# Reading a nanobody interface on a bacterial CBS domain protein

The target, a bacterial CBS domain-containing protein: MQRTSDLLKNRTKQIWTIRPEASVFDALKLMAEKEIGALMVVDKKDKVVGIVTERDYARKIILKGKTSVKTPVKDIMTPVAKMYRVKPETLVEDCMVLMTGKHIRHLPVFDKSKFVGIISIGDVVKATISAKDSLIDHLSDYIGGKY

The starting nanobody: EVQLVESGGGLVQAGGSLRLFCAASGFSIDDYVMAWLRQAPGKRREWVADIFALGDTDYADSVKDRFTISRDNAKNTVSLQMNSLKPEDTAIYFCARSEVLTLNPVEDIVDDYDYWGQGTQVTVSS

The predicted pose of the binder on its target:
């Protein structure tokens, strides 16, 4: 069974962050440049204060008549207290259940108060598909190798 | 004014139970991470448990499966049910709140919490 830690084992991957006082425009620009849908919001003391997503922009800026240039990230982010979190030992299947059940696409991963990464629903789906493809390949090799 | 007031401490024999309460005023706990920390004699404060606004909880390994943190948003209170108490659980227990989490392991966790209660003494006799 795959665990959240298995998704994070390539820990050389950079975690992208943004300051809470930065503009939403700057956050969107960084997301576009790095081809990611979420950023951790981190203050000048290296404390996690929230998470911001492209979905937050659509719902909290456009529908509210605000502009991304004039709005700070802190005004649209999900603050720390309101986040869902998972642990390194959480099963990938349970992450998928949580994401689909709560309608969220990103989960911060914490190991006893230590932030260790973000997983996306794409990460979870890719891992699930790869595990099933590996099983199919083994079955195909077994069947094919008999002849 | 922001205040956190702990209650429910006392003397208990090993194996016994206590329930601590934290009454919050001047803010809604619904907007914060709430936590219990403790300080044993001669030791640094240690994180015991926390609870997020949506009900997610986590515990230090030393108390896992014995302690339960819970929140009551209607009463604006946080509680800590402590079962199967051991002498090493003897400490002053503090209620605290935070809007932040640290990125790295914290040697000094007071920086994560912006308000603390005065603490309540728990003493577990052998």
């Amino acid at each position: 069974m795959q665990r959240t830690s298995d998704l994070l084992k390539n820990r050389t991957k950079q975690i992208w962050t943004i300051r809470p006082e930065a503009s939403v425009f700057d956050a969107l620009k960084l997301m576009a440049e790095k081809e990611i849908g979420a950023l951790m919001v981190v203050d000048k003391k290296d404390k996690v204060v929230g998470i911001v997503t492209e979905r937050d922009y659509a719902r909290k800026i456009i529908l509210k008549g605000k502009t991304s240039v004039k709005t700070p990230v802190k005004d649209i982010m999900t603050p720390v207290a309101k986040m869902y979190r998972v642990k390194p030992e959480t099963l990938v299947e349970d992450c998928m259940v949580l994401m689909t059940g709560k309608h969220i696409r990103h989960l911060p991963v914490f190991d006893k108060s230590k932030f260790v990464g973000i997983i996306s629903i794409g990460d979870v789906v890719k891992a699930t598909i790869s595990a099933k493809d590996s099983l199919i390949d083994h079955l195909s090799d077994y069947i094919g190798g008999k002849y | 004014e922001v205040q956190l007031v702990e209650s429910g401490g006392g003397l208990v024999q090993a194996g016994g139970s206590l329930r601590l309460f934290c009454a919050a005023s001047g803010f809604s706990i619904d907007d914060y991470v709430m936590a219990w920390l403790r300080q044993a004699p001669g030791k640094r404060r240690e994180w015991v448990a926390d609870i997020f606004a949506l009900g997610d909880t986590d515990y230090a390994d030393s108390v896992k499966d014995r302690f339960t943190i819970s929140r009551d948003n209607a009463k604006n209170t946080v509680s800590l049910q402590m079962n199967s108490l051991k002498p090493e659980d003897t400490a002053i227990y503090f209620c605290a709140r935070s809007e932040v989490l640290t990125l790295n392991p914290v040697e000094d966790i007071v920086d994560d919490y912006d308000y603390w209660g005065q603490g309540t003494q728990v003493t577990v006799s052998s």

The site mixes positive charge with hydrophobic surface. The binder's CDR1 and CDR2 loops face target K82, R85 and K87, while CDR3 lies against the strands carrying target K47, V48, F110 and F115. Numbering is sequential along each chain and follows no antibody scheme.

All structures and binding effects here are computed rather than measured, and may be mistaken. Each round makes two swaps in the binder and compares the variant with the baseline, the best design so far.

## CDR2 and CDR3 along the basic surface

Round 1. Binder T57 grazes target R85 and K87, and binder P105 rests against target K114. Is T57Q with P105D a neutral change for binding?

Result: No, it is predicted to be detrimental, and the starting design remains the baseline. The variant has no reliable pose, so contacts cannot explain the drop. Losing proline may loosen CDR3.

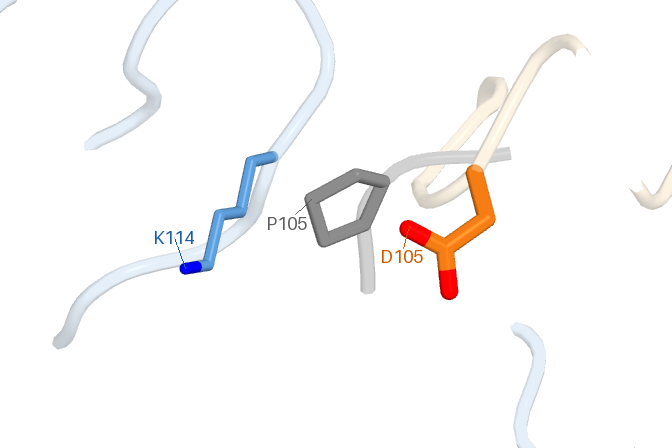
P105D laid onto the earlier pose near target K114, with the old side chain gray, the new one orange and target residues blue. These views use one predicted model apiece and draw its polar contacts as dashes; only those that persist from model to model count as bonds in the text.

Round 2. Binder F52 lies against target A81 and R85, while binder T57 only brushes the target. What happens to binding with F52L and T57S?

Result: It is predicted to rise sharply, and both swaps enter the baseline. L52 keeps the contact with target R85, and S57 gains a backbone hydrogen bond to target K87. Packing on target A81 by binder positions 52 and 53 disappears, as does binder T102's hydrogen bond to target K47. Smaller side chains may let CDR2 settle better, though neither swap can be credited alone.

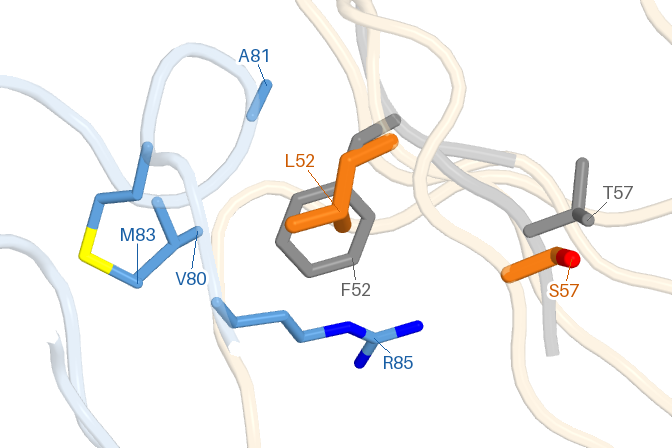
F52L and T57S, with target V80, A81, M83 and R85.

Round 3. Binder D56 forms a salt bridge with target R85, and binder I109 leans on target K114. Should we expect D56S with I109P to leave binding intact, or change it?

Result: Change it, much for the worse in the prediction, so neither is kept. No dependable pose emerges. The missing charge could matter, or proline could distort the CDR3 backbone.

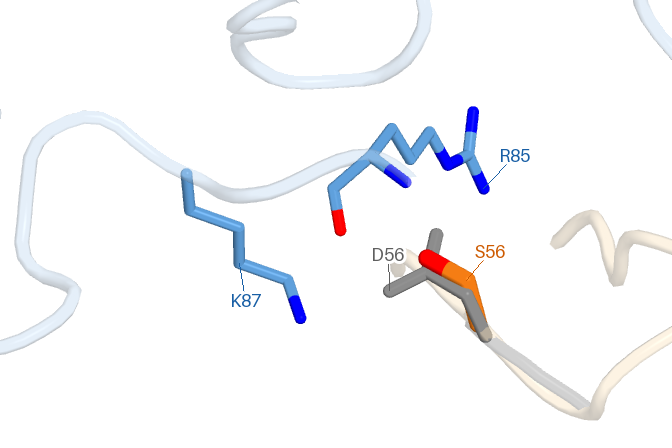
D56S laid onto the earlier pose, with target R85 and K87.

## The hydrophobic patch and its neighbors

Round 4. Binder D31, in CDR1, pairs with the charge of target K82. Binder L101 touches target V80 and F110 and bonds backbone to backbone with target V48. Is D31I with L101I neutral?

Result: No, it is predicted to be highly detrimental, and the baseline stands. The variant cannot be placed with confidence. Isoleucine cannot form the salt bridge, and its branch near the backbone may fit position 101 poorly.

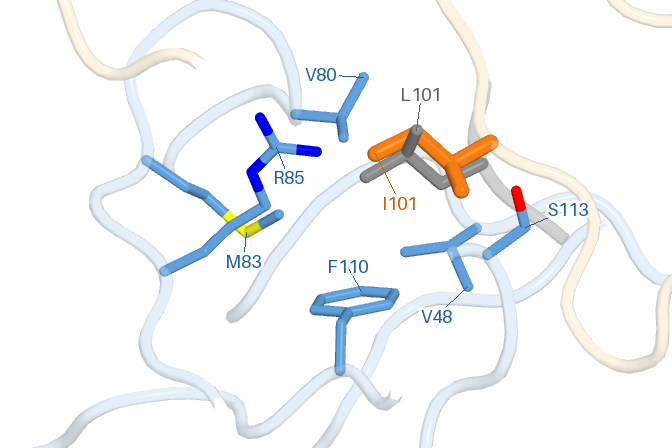
L101I, with target V48, V80, M83, R85, F110 and S113.

Round 5. In CDR3, N104 has no lasting target contact, while I109 meets target K114. What happens to binding with N104Y and I109L?

Result: Modelled binding falls steeply, and both swaps are dropped. Y104 gains a backbone hydrogen bond to target S113, but L109 loses steady contact. Binder framework residue W47 leaves target K112 and S113, and target K87 trades its bond with binder S57 for a salt bridge with binder D58. The losses apparently outweigh the gains.

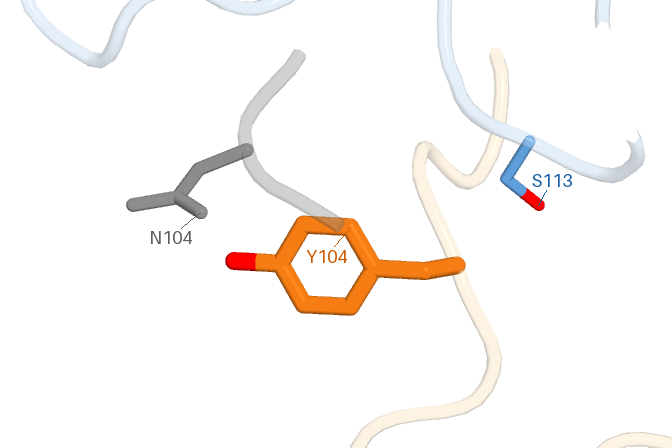
N104Y near target S113, with the old binder laid onto the new pose.

Round 6. Binder D58 lies against target K87 and hydrogen-bonds to the backbone of target K112. Binder L101 spans target V80 and F110. Should we expect D58E with L101I to preserve binding, or change it?

Result: Change it, with a large predicted loss, so the baseline holds. I101 keeps target V48 and V80 but misses F110. E58 touches target R85 and K87 without bonding to K112. Binder T102 regains its bond to target K47, while binder W47 loses target S113 and binder S57 loses its bond to target K87. Even conservative swaps seem able to spoil the fit.

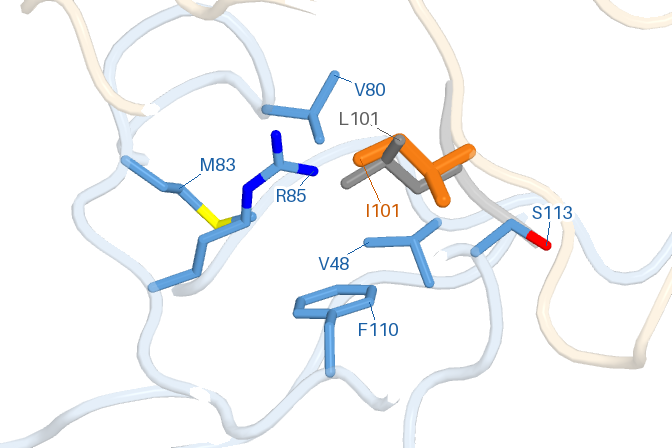
L101I among target V48, V80, M83, R85, F110 and S113.

## Around target R85, K87 and K47

Round 7. Binder D56 pairs with target R85, and binder N104 has no steady partner. Is D56K with N104Q neutral?

Result: No, it is computed to be strongly detrimental and is set aside. There is no trustworthy pose, but repulsion between the new lysine and target R85 is a plausible cause.

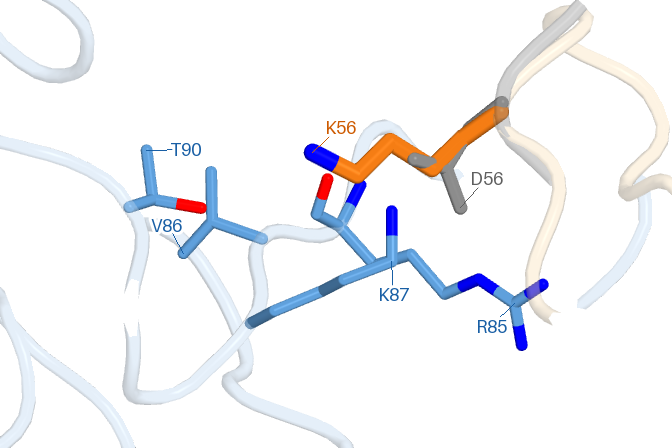
D56K laid onto the earlier pose, with target R85, V86, K87 and T90.

Round 8. Binder D56 and D112 form salt bridges with target R85 and K47, respectively. What happens to binding with D56S and D112N?

Result: It is predicted to go up, and both swaps join the baseline. S56 sits against target R85 and hydrogen-bonds to it through backbone and side chain. N112 touches and hydrogen-bonds to target K47. Neutral polar groups may suit these spots because they shed water more easily than charges do. D56S also appeared in round 3, which now casts suspicion on I109P.

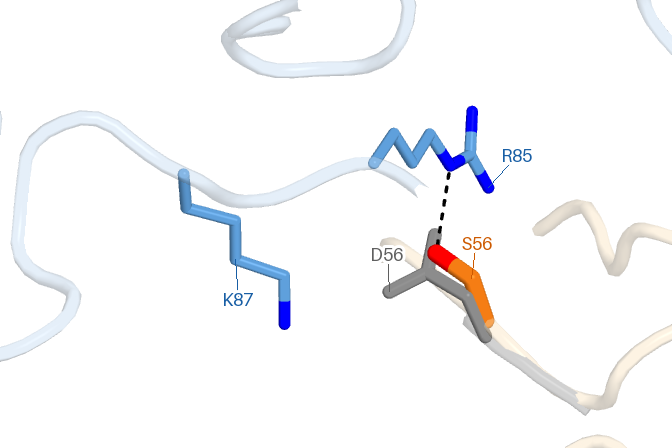
D56S, with target R85 and K87.

Round 9. Binder S56 and S57 hydrogen-bond to target R85 and K87, respectively. Should we expect S56G with S57F to leave binding intact?

Result: No, predicted binding becomes far worse, and both serines stay. G56 retains only the backbone bond to target R85, and F57 merely skims target R85 and K87. Glycine probably offers too little, while phenylalanine may be too bulky to preserve its backbone bond.

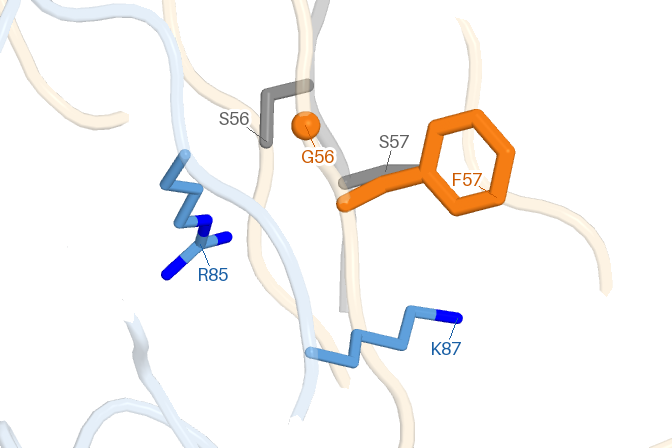
S56G and S57F, with target R85 and K87.

Round 10. Binder P105 and E107 make backbone hydrogen bonds to target K114, and E107 also forms a salt bridge with target K47. Is P105S with E107S neutral?

Result: No, it is expected to be very harmful, and the baseline is unchanged. With no reliable pose, we can only suspect a floppier loop and the lost charge pair.

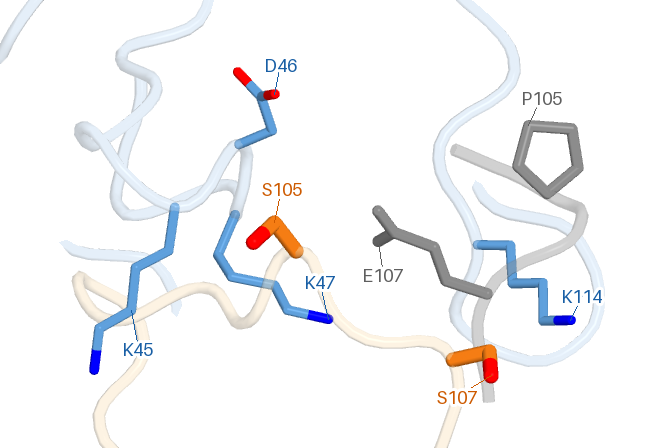
P105S and E107S laid onto the earlier pose, with target K45, D46, K47 and K114.

Round 11. Binder S57 bonds to target K87, and binder L101 sits by target V48, V80 and F110. What happens to binding with S57G and L101H?

Result: It drops sharply in the prediction, so neither swap is kept. The pose is uncertain. Histidine may be too polar for the hydrophobic patch, and glycine may loosen CDR2.

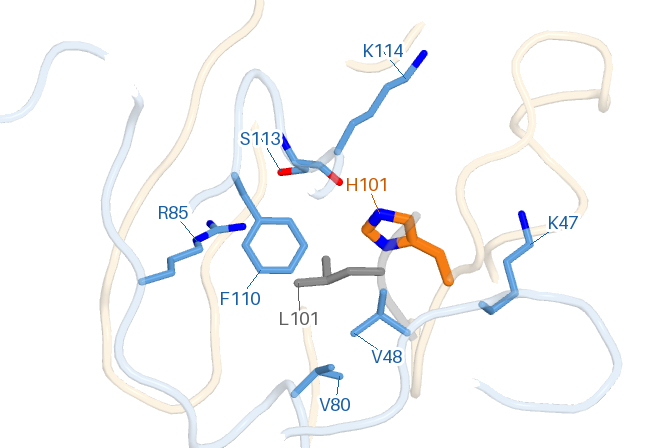
L101H laid onto the earlier pose, with target K47, V48, V80, R85, F110, S113 and K114.

Round 12. Binder D50 pairs with target R85 and hydrogen-bonds to target S113, while binder D58 contacts target K87 and K112. Should we expect D50E with D58E to preserve binding, or change it?

Result: Change it, much for the worse as modelled, so the aspartates remain. E50 keeps its partners, but E58 only rests against target K112. Binder W47 and D61 stop packing against that lysine, and binder S56 loses its backbone bond to target R85, although binder L54 gains target K82. The longer acids may push their neighbors out of place.

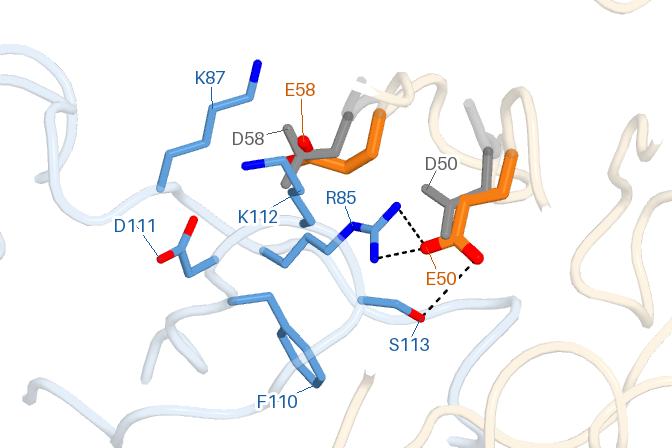
D58E and D50E, with target R85, K87, F110, D111, K112 and S113.

## The helix and the strand edges

Round 13. Binder A53 bonds backbone to backbone with A81 in a target helix, and binder L54 rests on target Y84. Is A53I with L54M neutral?

Result: No, it is predicted to be severely detrimental and is discarded. The nanobody adopts a different pose, with I53 brushing target D94 and V97. M54 touches target E93 and D94, with a backbone hydrogen bond to the latter. The original site may lack room for isoleucine.

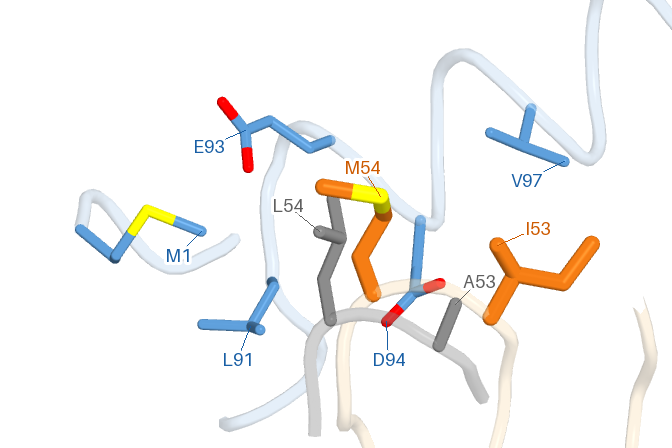
L54M and A53I near target M1, L91, E93, D94 and V97, with the old binder laid onto the new pose.

Round 14. Binder L54 meets target Y84, and binder L101 meets target V48, V80 and F110. What happens to binding with L54V and L101Y?

Result: Computed binding falls a long way, and both leucines stay. The old contacts survive, V54 adds target K82, and Y101 reaches target S113 and hydrogen-bonds to target R85. However, target K112 loses its bond with binder D58 and its packing with binder D61. Binder K64 loses a salt bridge to target E89 and nears the like charge of target K87. Accommodating tyrosine may shift the binder at the expense of these contacts.

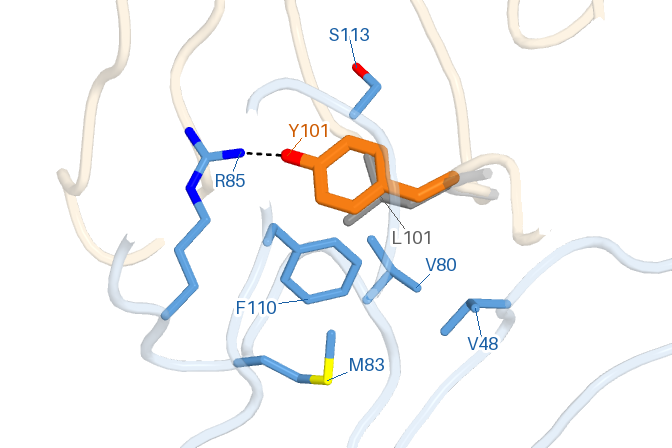
L101Y, with target V48, V80, M83, R85, F110 and S113.

Round 15. Binder S56 bonds to target R85, and binder V100 lies against target K47. Should we expect S56D with V100P to leave binding intact?

Result: No, the prediction is far worse, and the baseline holds. No clear pose emerges. Earlier baselines docked with D56, so proline is the likelier cause, perhaps by disturbing the backbone pairing of neighboring binder L101.

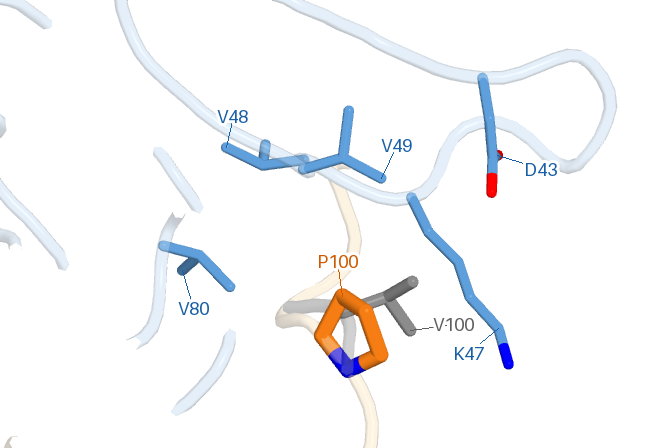
V100P, with target D43, K47, V48, V49 and V80.

Round 16. Binder E99 grazes target V48, V49 and V80. Binder T102 touches target K114 and pairs with the backbone of target F115. Is E99Y with T102W neutral?

Result: No, it is predicted to be very detrimental, and neither swap is kept. Y99 remains marginal. W102 keeps the bond to target F115 and adds a backbone bond to target S113, but leaves target K114. These contacts do not readily explain so large a drop.

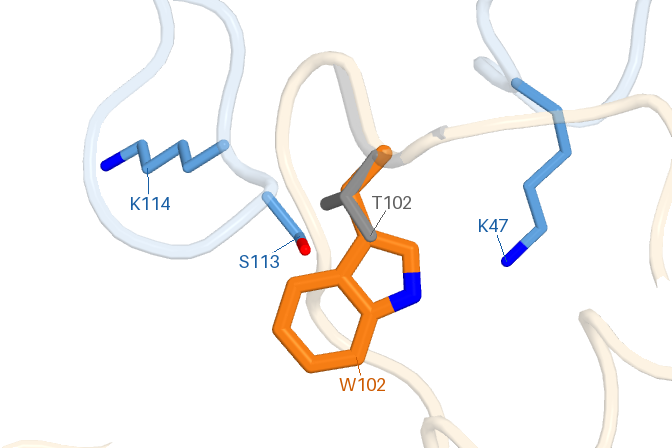
T102W, with target K47, S113 and K114.

## The whole interface

The best design comes from round 8. It carries F52L, D56S, T57S and D112N, and its predicted binding is far better than that of the start.

Its sequence: EVQLVESGGGLVQAGGSLRLFCAASGFSIDDYVMAWLRQAPGKRREWVADILALGSSDYADSVKDRFTISRDNAKNTVSLQMNSLKPEDTAIYFCARSEVLTLNPVEDIVDNYDYWGQGTQVTVSS

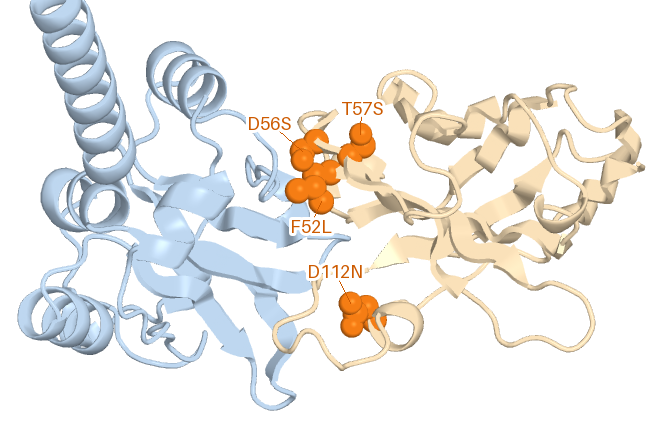
The final complex, with the target pale blue, the binder pale orange and side chains that differ from the start as orange spheres.

Because the swaps came in pairs, preferences at single positions are inferences. In CDR3, the predictions favor leucine at 101 against target V80 and F110, with backbone pairing from binder 101 and 102 to target V48 and F115. Binder L103, never varied, covers target V42, V48 and F115. Binder P105 and E107 hold target K114, while binder E107 and N112 meet target K47.

In CDR2, they favor leucines at 52 and 54, a small alanine at 53, and serines at 56 and 57 to hydrogen-bond with target R85 and K87. Short acids suit binder 31, 50 and 58, facing target K82, R85 and K112. The framework contributes too, through W47, D61 and K64.

The predictions discourage positive charge at binder 56, longer acids at 50 and 58, bulk at 53 or 57, glycine at 56 or 57, new prolines at 100 or 109, and replacing L101. Above all, they favor side chains that fit without disturbing the surrounding backbone bonds and framework contacts.